Mutating an antibody Fv against a bacterial nuclease-domain protein

The target is a bacterial Phage-Barnase-EndoU-ColicinE5/D-RelE like nuclease 3 domain-containing protein.

Target sequence: MAKVSDRYGNQIEITDERWNHIITGHPELKDFHEEVLETIKKGRRRQDTIDDKKYKYIKDFANLPLGYTHLVVVVKLIKNKFVLTAYGIER

Starting Fv, with heavy and light chains each numbered sequentially: VH: QVQLVQSGAEVKKPGSSVKVSCKASGGTFSNYEIIWVRQAPGQGLEWMGRILPKIGNTNYAQKFQGRVTITADKSTTTAYMELSSLRSEDTAVYYCARLVRTKTSLRAADWGQGTLVTVSS VL: DIQMTQSPSTLSASVGDRVTITCRASQSIRKYVAWYQQKPGKAPKLLIYKASTLQSGVPSRFSGSGSGTEFTLTISSLQPDDFATYYCQQVYSRPLTFGQGTKLEIK

Computed backbone of the complex, before any changes:
Amino acid sequence: MAKVSDRYGNQIEITDERWNHIITGHPELKDFHEEVLETIKKGRRRQDTIDDKKYKYIKDFANLPLGYTHLVVVVKLIKNKFVLTAYGIER
Amino acid sequence: QVQLVQSGAEVKKPGSSVKVSCKASGGTFSNYEIIWVRQAPGQGLEWMGRILPKIGNTNYAQKFQGRVTITADKSTTTAYMELSSLRSEDTAVYYCARLVRTKTSLRAADWGQGTLVTVSS
Amino acid sequence: DIQMTQSPSTLSASVGDRVTITCRASQSIRKYVAWYQQKPGKAPKLLIYKASTLQSGVPSRFSGSGSGTEFTLTISSLQPDDFATYYCQQVYSRPLTFGQGTKLEIK
Repeated sequence: MAKVSDRYGNQIEITDERWNHIITGHPELKDFHEEVLETIKKGRRRQDTIDDKKYKYIKDFANLPLGYTHLVVVVKLIKNKFVLTAYGIER
Repeated sequence: QVQLVQSGAEVKKPGSSVKVSCKASGGTFSNYEIIWVRQAPGQGLEWMGRILPKIGNTNYAQKFQGRVTITADKSTTTAYMELSSLRSEDTAVYYCARLVRTKTSLRAADWGQGTLVTVSS
Repeated sequence: DIQMTQSPSTLSASVGDRVTITCRASQSIRKYVAWYQQKPGKAPKLLIYKASTLQSGVPSRFSGSGSGTEFTLTISSLQPDDFATYYCQQVYSRPLTFGQGTKLEIK
């Protein structure tokens, strides 16, 4: 279980089960848990155009695998604030 | 063993462009990450940008955005750095290097010999 | 951008001395730092990566330490071949900035 605060004062949770789900779908990210937390902490945030409780945090890193340039962390900001998923993108 | 061999020294006039080549041998070029670093006389090292030859993805330092173009030719295993609108401040030795990645580390392990570019009227 | 500040800018030492060069990052870069040696007219040579891992072929008198924002390169017993300029580089986020360099000179 990990918790991290974004720059808006939200405390966002990532459970061990959620992390395991993420790395099952994205095994290349297994060693990048800290970068996922940093993306929430310091990344640019955008609200989803369909689900207004869902937000994407995006941050660049030099050290990502597979040519990824940024991590995206998808978060649900409801009463219980938590990470839905994370993945790399190439931009 | 990876080797990077760069093109020879060049003398350029202000306002012109220079294109430096970096020929790689050893390993699998398409899996490389190539960075470009310059060093003005008596000065430190300055990161300019990088390319992933497999997909052609590039990133540039903001200082060079709009003037630098980094490319790669997989068939000749050669990376290129082109700098346009040259000024006297662009006089430097230009290096290519291979950035080596493991799951927990990143470093520039293999370097070209350097290419001196002199910009003078 | 992450700034890397080296100290000292110039260091005078004798063969056999223990020398330490410090690099400070403007924000945490965890252990994503590399150290390079450069002699006049030559390309940089990788010495240390991941703050403390010695590159293959580099003499064991070189060592590195640190995490977060403060890092050191140490030469335990200075040899004549070690007089050069040394650079740290952060490899945490682009641009991959270097410290300004430390020139190690013979006393």

All structures, and all verdicts on whether a mutation helps or harms binding, are computed rather than measured.

1. It seems that heavy Lys103Gly + light Ser93Glu, placed in the starting design, is highly favorable to predicted binding. In CDR-L3, Ser93 only grazes target Asp60 and Ala62, whereas the longer, acidic glutamate forms a salt bridge with target Lys59. In CDR-H3, glycine gives up faint contacts with target Asp31 and Phe32, and neighboring heavy Thr104 settles against that phenylalanine. Light Arg30 and Tyr92 also gain contacts. Either mutation could be responsible, and both carry forward.

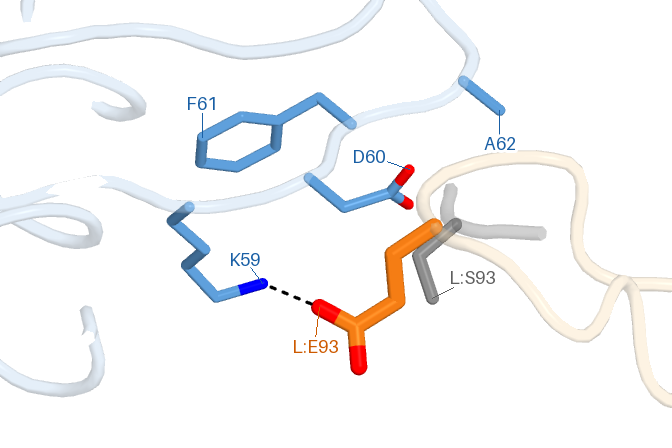
Light Ser93Glu, with the old side chain gray, the new one orange, and target Lys59, Asp60, Phe61 and Ala62 blue. Throughout, dashed lines are the polar contacts of just the one model drawn; the discussion ignores those that don't recur across predictions.

2. Heavy Ile55Lys, within CDR-H2, is predicted to favor binding. Isoleucine merely rests against target Glu90, while lysine forms a salt bridge with it. A positive charge probably suits this acidic neighbor better than a hydrocarbon does, and the mutation is kept.

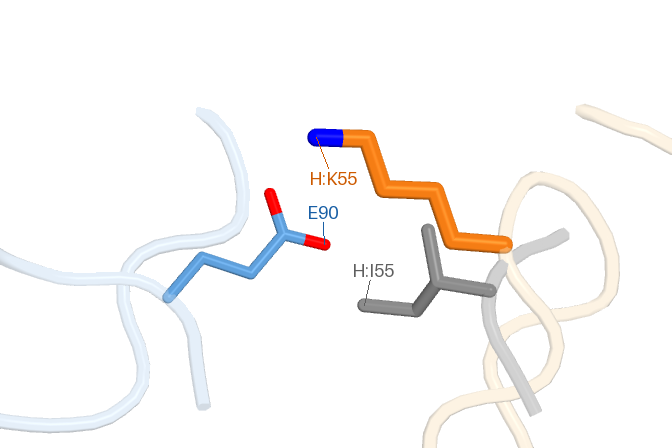
Heavy Ile55Lys beside target Glu90.

3. Think of heavy Lys55Arg + light Arg30His + light Tyr92Asn as a large downgrade to modelled binding. Heavy Arg55 preserves the bridge to target Glu90. In CDR-L1, however, histidine trades salt bridges with Glu34 and Glu35 on the target helix for a hydrogen bond to target Glu38. Light Asn92 keeps the backbone bond to target Ala62 but loses tyrosine's contacts with target Glu35, Phe61 and Asn63. The light-chain losses are the likelier cause, and the candidate is dropped.

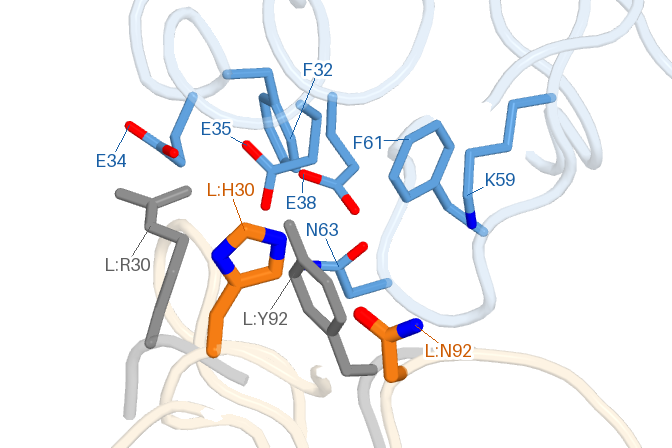
Light Tyr92Asn + light Arg30His, with target residues including Glu34, Glu35, Glu38 and Phe61.

4. Predicted affinity after light Val91Thr + light Arg94Asn stands below that of the best design so far. Light position 91 stays at the fringe of the interface. Light Arg94, in CDR-L3, forms a salt bridge with target Asp60 and hydrogen bonds to the backbone of target Phe61 and Thr69, while the short, neutral asparagine only brushes that aspartate. New contacts from heavy Thr104 and light Gln27 apparently cannot compensate, and the pair is set aside.

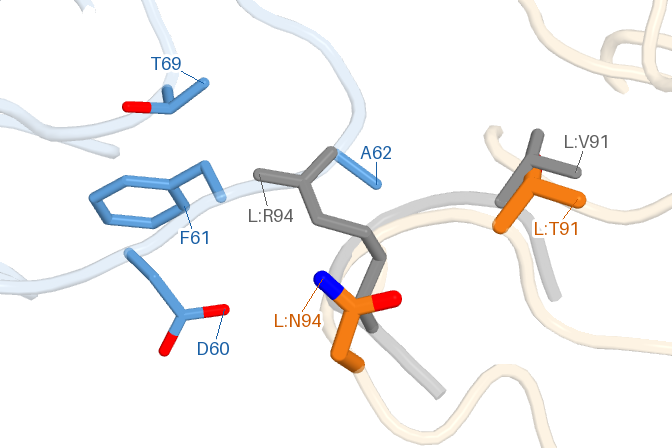
Light Arg94Asn + light Val91Thr near target Asp60, Phe61, Ala62 and Thr69.

5. Applied to the best design so far, heavy Leu52Phe + heavy Lys55Arg + light Glu93Ile strongly disfavors computed binding. Beforehand, heavy Leu52 skims target Gly67 and Glu90, while heavy Lys55 and light Glu93 make salt bridges. The candidate cannot be placed reliably on the target, so its contacts are unknown, although isoleucine has no charge to offer target Lys59. None of these mutations is retained.

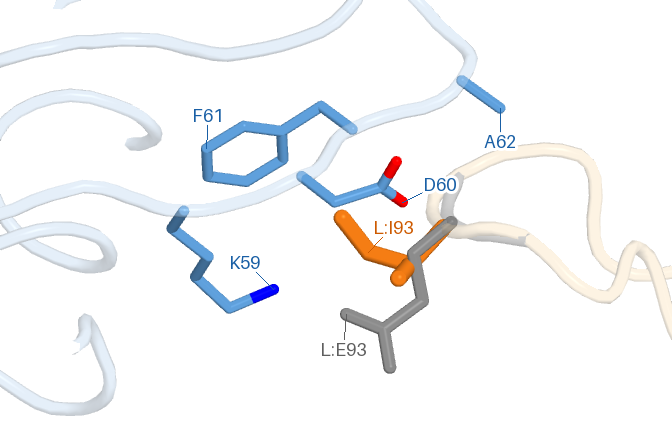
Light Glu93Ile, overlaid on the earlier design's pose, near target Lys59, Asp60, Phe61 and Ala62.

6. It seems that heavy Thr104Ser + light Tyr92Leu is unfavorable to predicted binding. Heavy position 104 shifts its packing from target Asp31 to Phe32 and adds a backbone hydrogen bond to target Asn63. Light Leu92 still meets target Phe61 but loses target Glu35 and Asn63, perhaps for want of tyrosine's broad ring and hydroxyl. Light Arg94 also loses its bond to the target Phe61 backbone. The candidate is discarded.

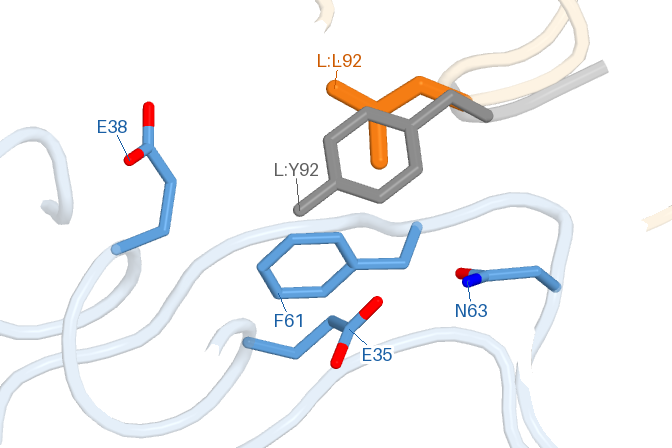
Light Tyr92Leu among target Glu35, Glu38, Phe61 and Asn63.

7. Light Arg94Asn, alone within CDR-L3, is expected to disfavor binding. The salt bridge to target Asp60 and the bonds to the target backbone give way to glancing contacts. This isolates a cost that probably also explains candidate 4, and arginine stays.

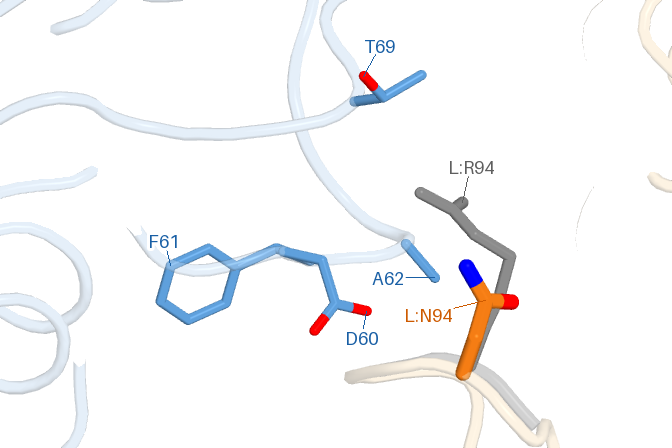
Light Arg94Asn beside target Asp60, Phe61, Ala62 and Thr69.

8. Think of light Arg94Trp as a major downgrade to predicted binding. Tryptophan still bonds to the backbone of target Phe61 and lies against target Ala62, but the links to target Asp60 and Thr69 vanish, as does light Arg30's bridge to target Glu34. Bulk and a hydrogen-bond donor appear insufficient without arginine's charged tip, so the mutation is not kept.

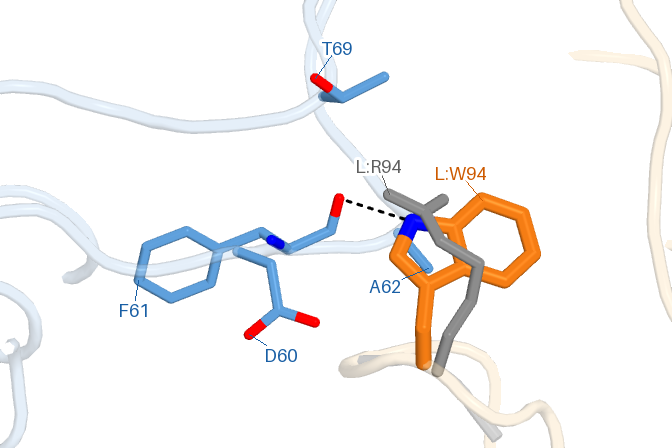
Light Arg94Trp beside target Asp60, Phe61, Ala62 and Thr69.

9. Computed affinity after heavy Pro53Val + heavy Leu99Asn + light Val91Thr stands above that of the best design so far. Neither heavy position, in CDR-H2 and CDR-H3 respectively, holds a lasting target contact before or after, and light position 91 remains marginal. Elsewhere, heavy Thr104 gains packing with target Asn63 and Pro65, and light Gln27 bonds to target Glu38. Meanwhile heavy Lys55 loses its salt bridge, and light Arg30 its packing against target Glu34. Direct contacts at the mutated sites do not explain the gain, which may reflect altered loop shape. All three mutations carry forward.

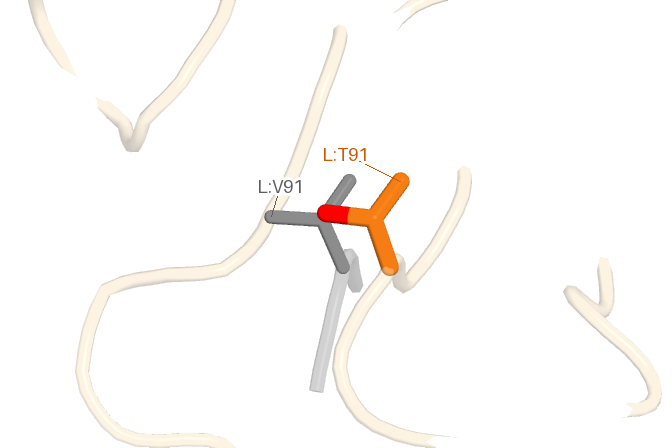
Light Val91Thr, with no target residue near enough to draw.

10. Applied to this updated design, heavy Lys55Glu + light Tyr92Asn + light Glu93Met strongly disfavors modelled binding. No trustworthy complex emerges, so only the earlier contacts offer clues. The mutations remove the light Tyr92 ring and the charge that pairs with target Lys59, and may place an acid near target Glu90. Any of these could contribute, and the candidate is dropped.

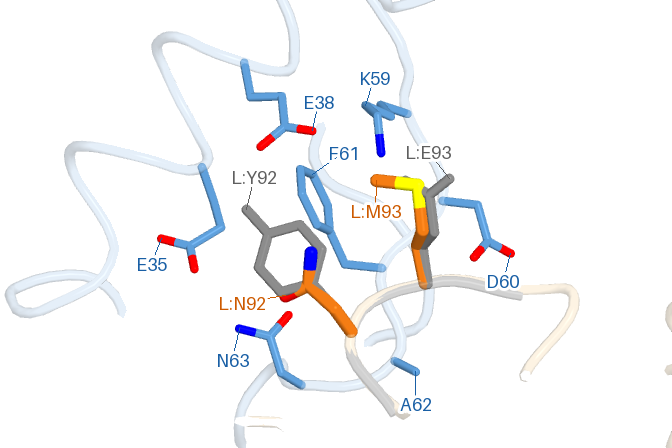
Light Tyr92Asn + light Glu93Met, overlaid on the earlier pose, with target residues including Glu35, Glu38, Lys59 and Phe61.

11. It seems that heavy Thr104Ala is unfavorable to computed binding. Threonine nestles against target Phe32, Asn63 and Pro65, whereas alanine meets only target Leu64. Light Gln27 and Tyr92 also lose their hydrogen bonds to target Glu38, although light Glu93 no longer sits close to that like charge. The larger, branched side chain probably fits these target loops better, and threonine stays.

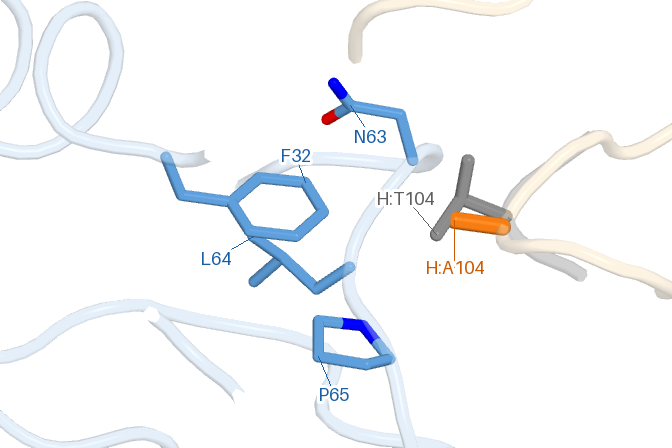
Heavy Thr104Ala among target Phe32, Asn63, Leu64 and Pro65.

12. Light Arg94Ile, within CDR-L3, is predicted to disfavor binding sharply. The candidate's position on the target is uncertain, but a nonpolar side chain can reproduce neither arginine's bridge to target Asp60 nor its bonds to the backbone of target Phe61 and Thr69. That is the likely cause, and the mutation is discarded.

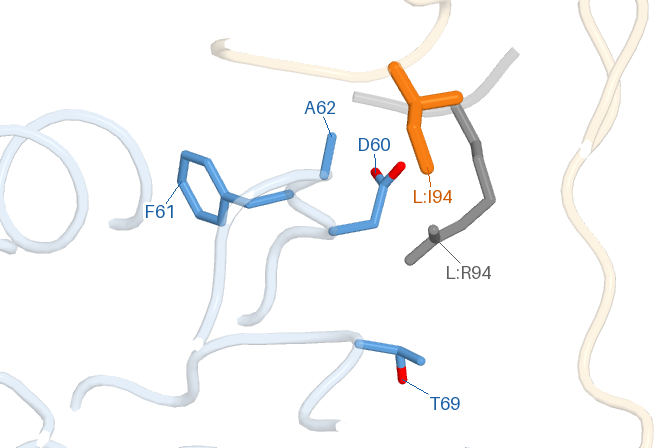
Light Arg94Ile with target Asp60, Phe61, Ala62 and Thr69.

13. Think of heavy Thr104Gly + light Tyr32Val + light Tyr92Gln as a steep downgrade to expected binding. All the original residues, including Tyr32 in CDR-L1, press against target Asn63. Shrinking them together plausibly strips the packing around that loop, though there is no dependable model of the new complex to confirm it. The candidate goes no further.

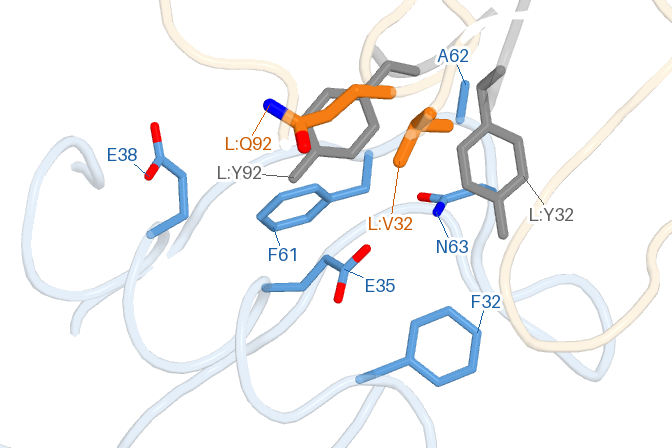
Light Tyr92Gln + light Tyr32Val, with target residues including Glu35, Phe61 and Asn63.

14. Predicted affinity after heavy Leu106Met + light Arg94Glu stands far below that of the best design so far. In CDR-H3, methionine contacts target Ala62 just as leucine does. Light Glu94 keeps a backbone hydrogen bond to target Asp60, but now confronts it with a like charge and loses the bonds to target Phe61 and Thr69. Charge reversal is the likelier cause, and neither mutation is kept.

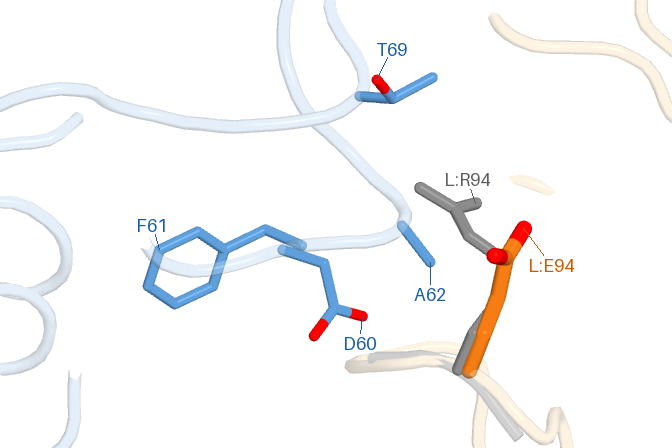
Light Arg94Glu beside target Asp60, Phe61, Ala62 and Thr69.

15. Applied to the best design so far, heavy Asn57Glu strongly disfavors predicted binding. Both versions of this CDR-H2 residue lean on target Arg91, so the contacts do not explain the drop. Glutamate gains no salt bridge there, and repulsion from target Glu90 is one possibility. Asparagine stays.

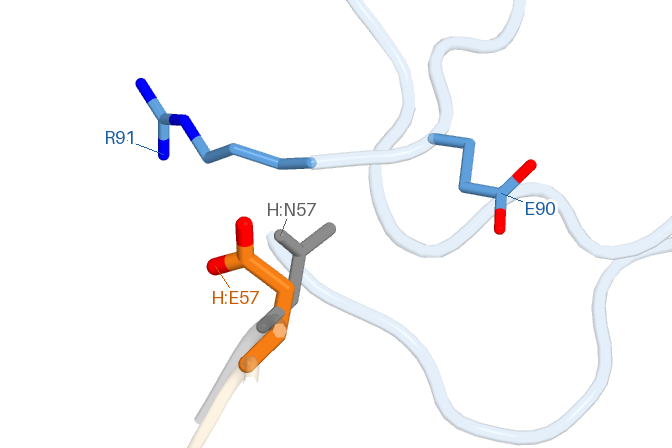
Heavy Asn57Glu near target Glu90 and Arg91.

The best design overall is candidate 9, which is predicted to bind far better than the start and has a confidently modelled interface. It carries heavy Pro53Val + Ile55Lys + Leu99Asn + Lys103Gly and light Val91Thr + Ser93Glu.

Final sequence: VH: QVQLVQSGAEVKKPGSSVKVSCKASGGTFSNYEIIWVRQAPGQGLEWMGRILVKKGNTNYAQKFQGRVTITADKSTTTAYMELSSLRSEDTAVYYCARNVRTGTSLRAADWGQGTLVTVSS VL: DIQMTQSPSTLSASVGDRVTITCRASQSIRKYVAWYQQKPGKAPKLLIYKASTLQSGVPSRFSGSGSGTEFTLTISSLQPDDFATYYCQQTYERPLTFGQGTKLEIK

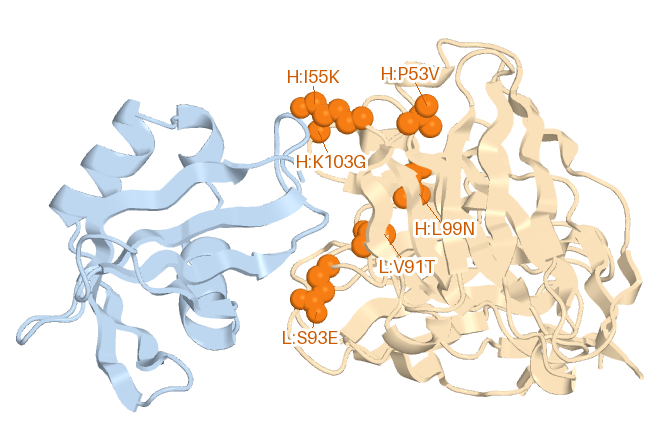
The whole final complex, with the target pale blue, the binder pale orange, and side chains that differ from the start as orange spheres.

The predictions favor a binder that grips the target from Lys59 to Pro65 and complements the nearby acidic helix. The clearest preference is arginine at light 94, which reaches both target Asp60 and the target backbone. Threonine at heavy 104 also outperforms alanine in a direct comparison. Tyrosine at light 92 for packing, glutamate at light 93 for target Lys59, and arginine at light 30 for target Glu34 and Glu35 all look valuable, though they change only alongside other mutations. Heavy Arg101, never varied, bonds to the backbone of target Ala62 and Leu64, while heavy Leu106 and light Tyr32 cover the same loop. Lysine is favored over isoleucine at heavy 55, although its salt bridge does not persist in the final design.

The predictions argue against replacing light Arg94, putting glutamate at heavy 57, or trimming the side chains that surround target Asn63.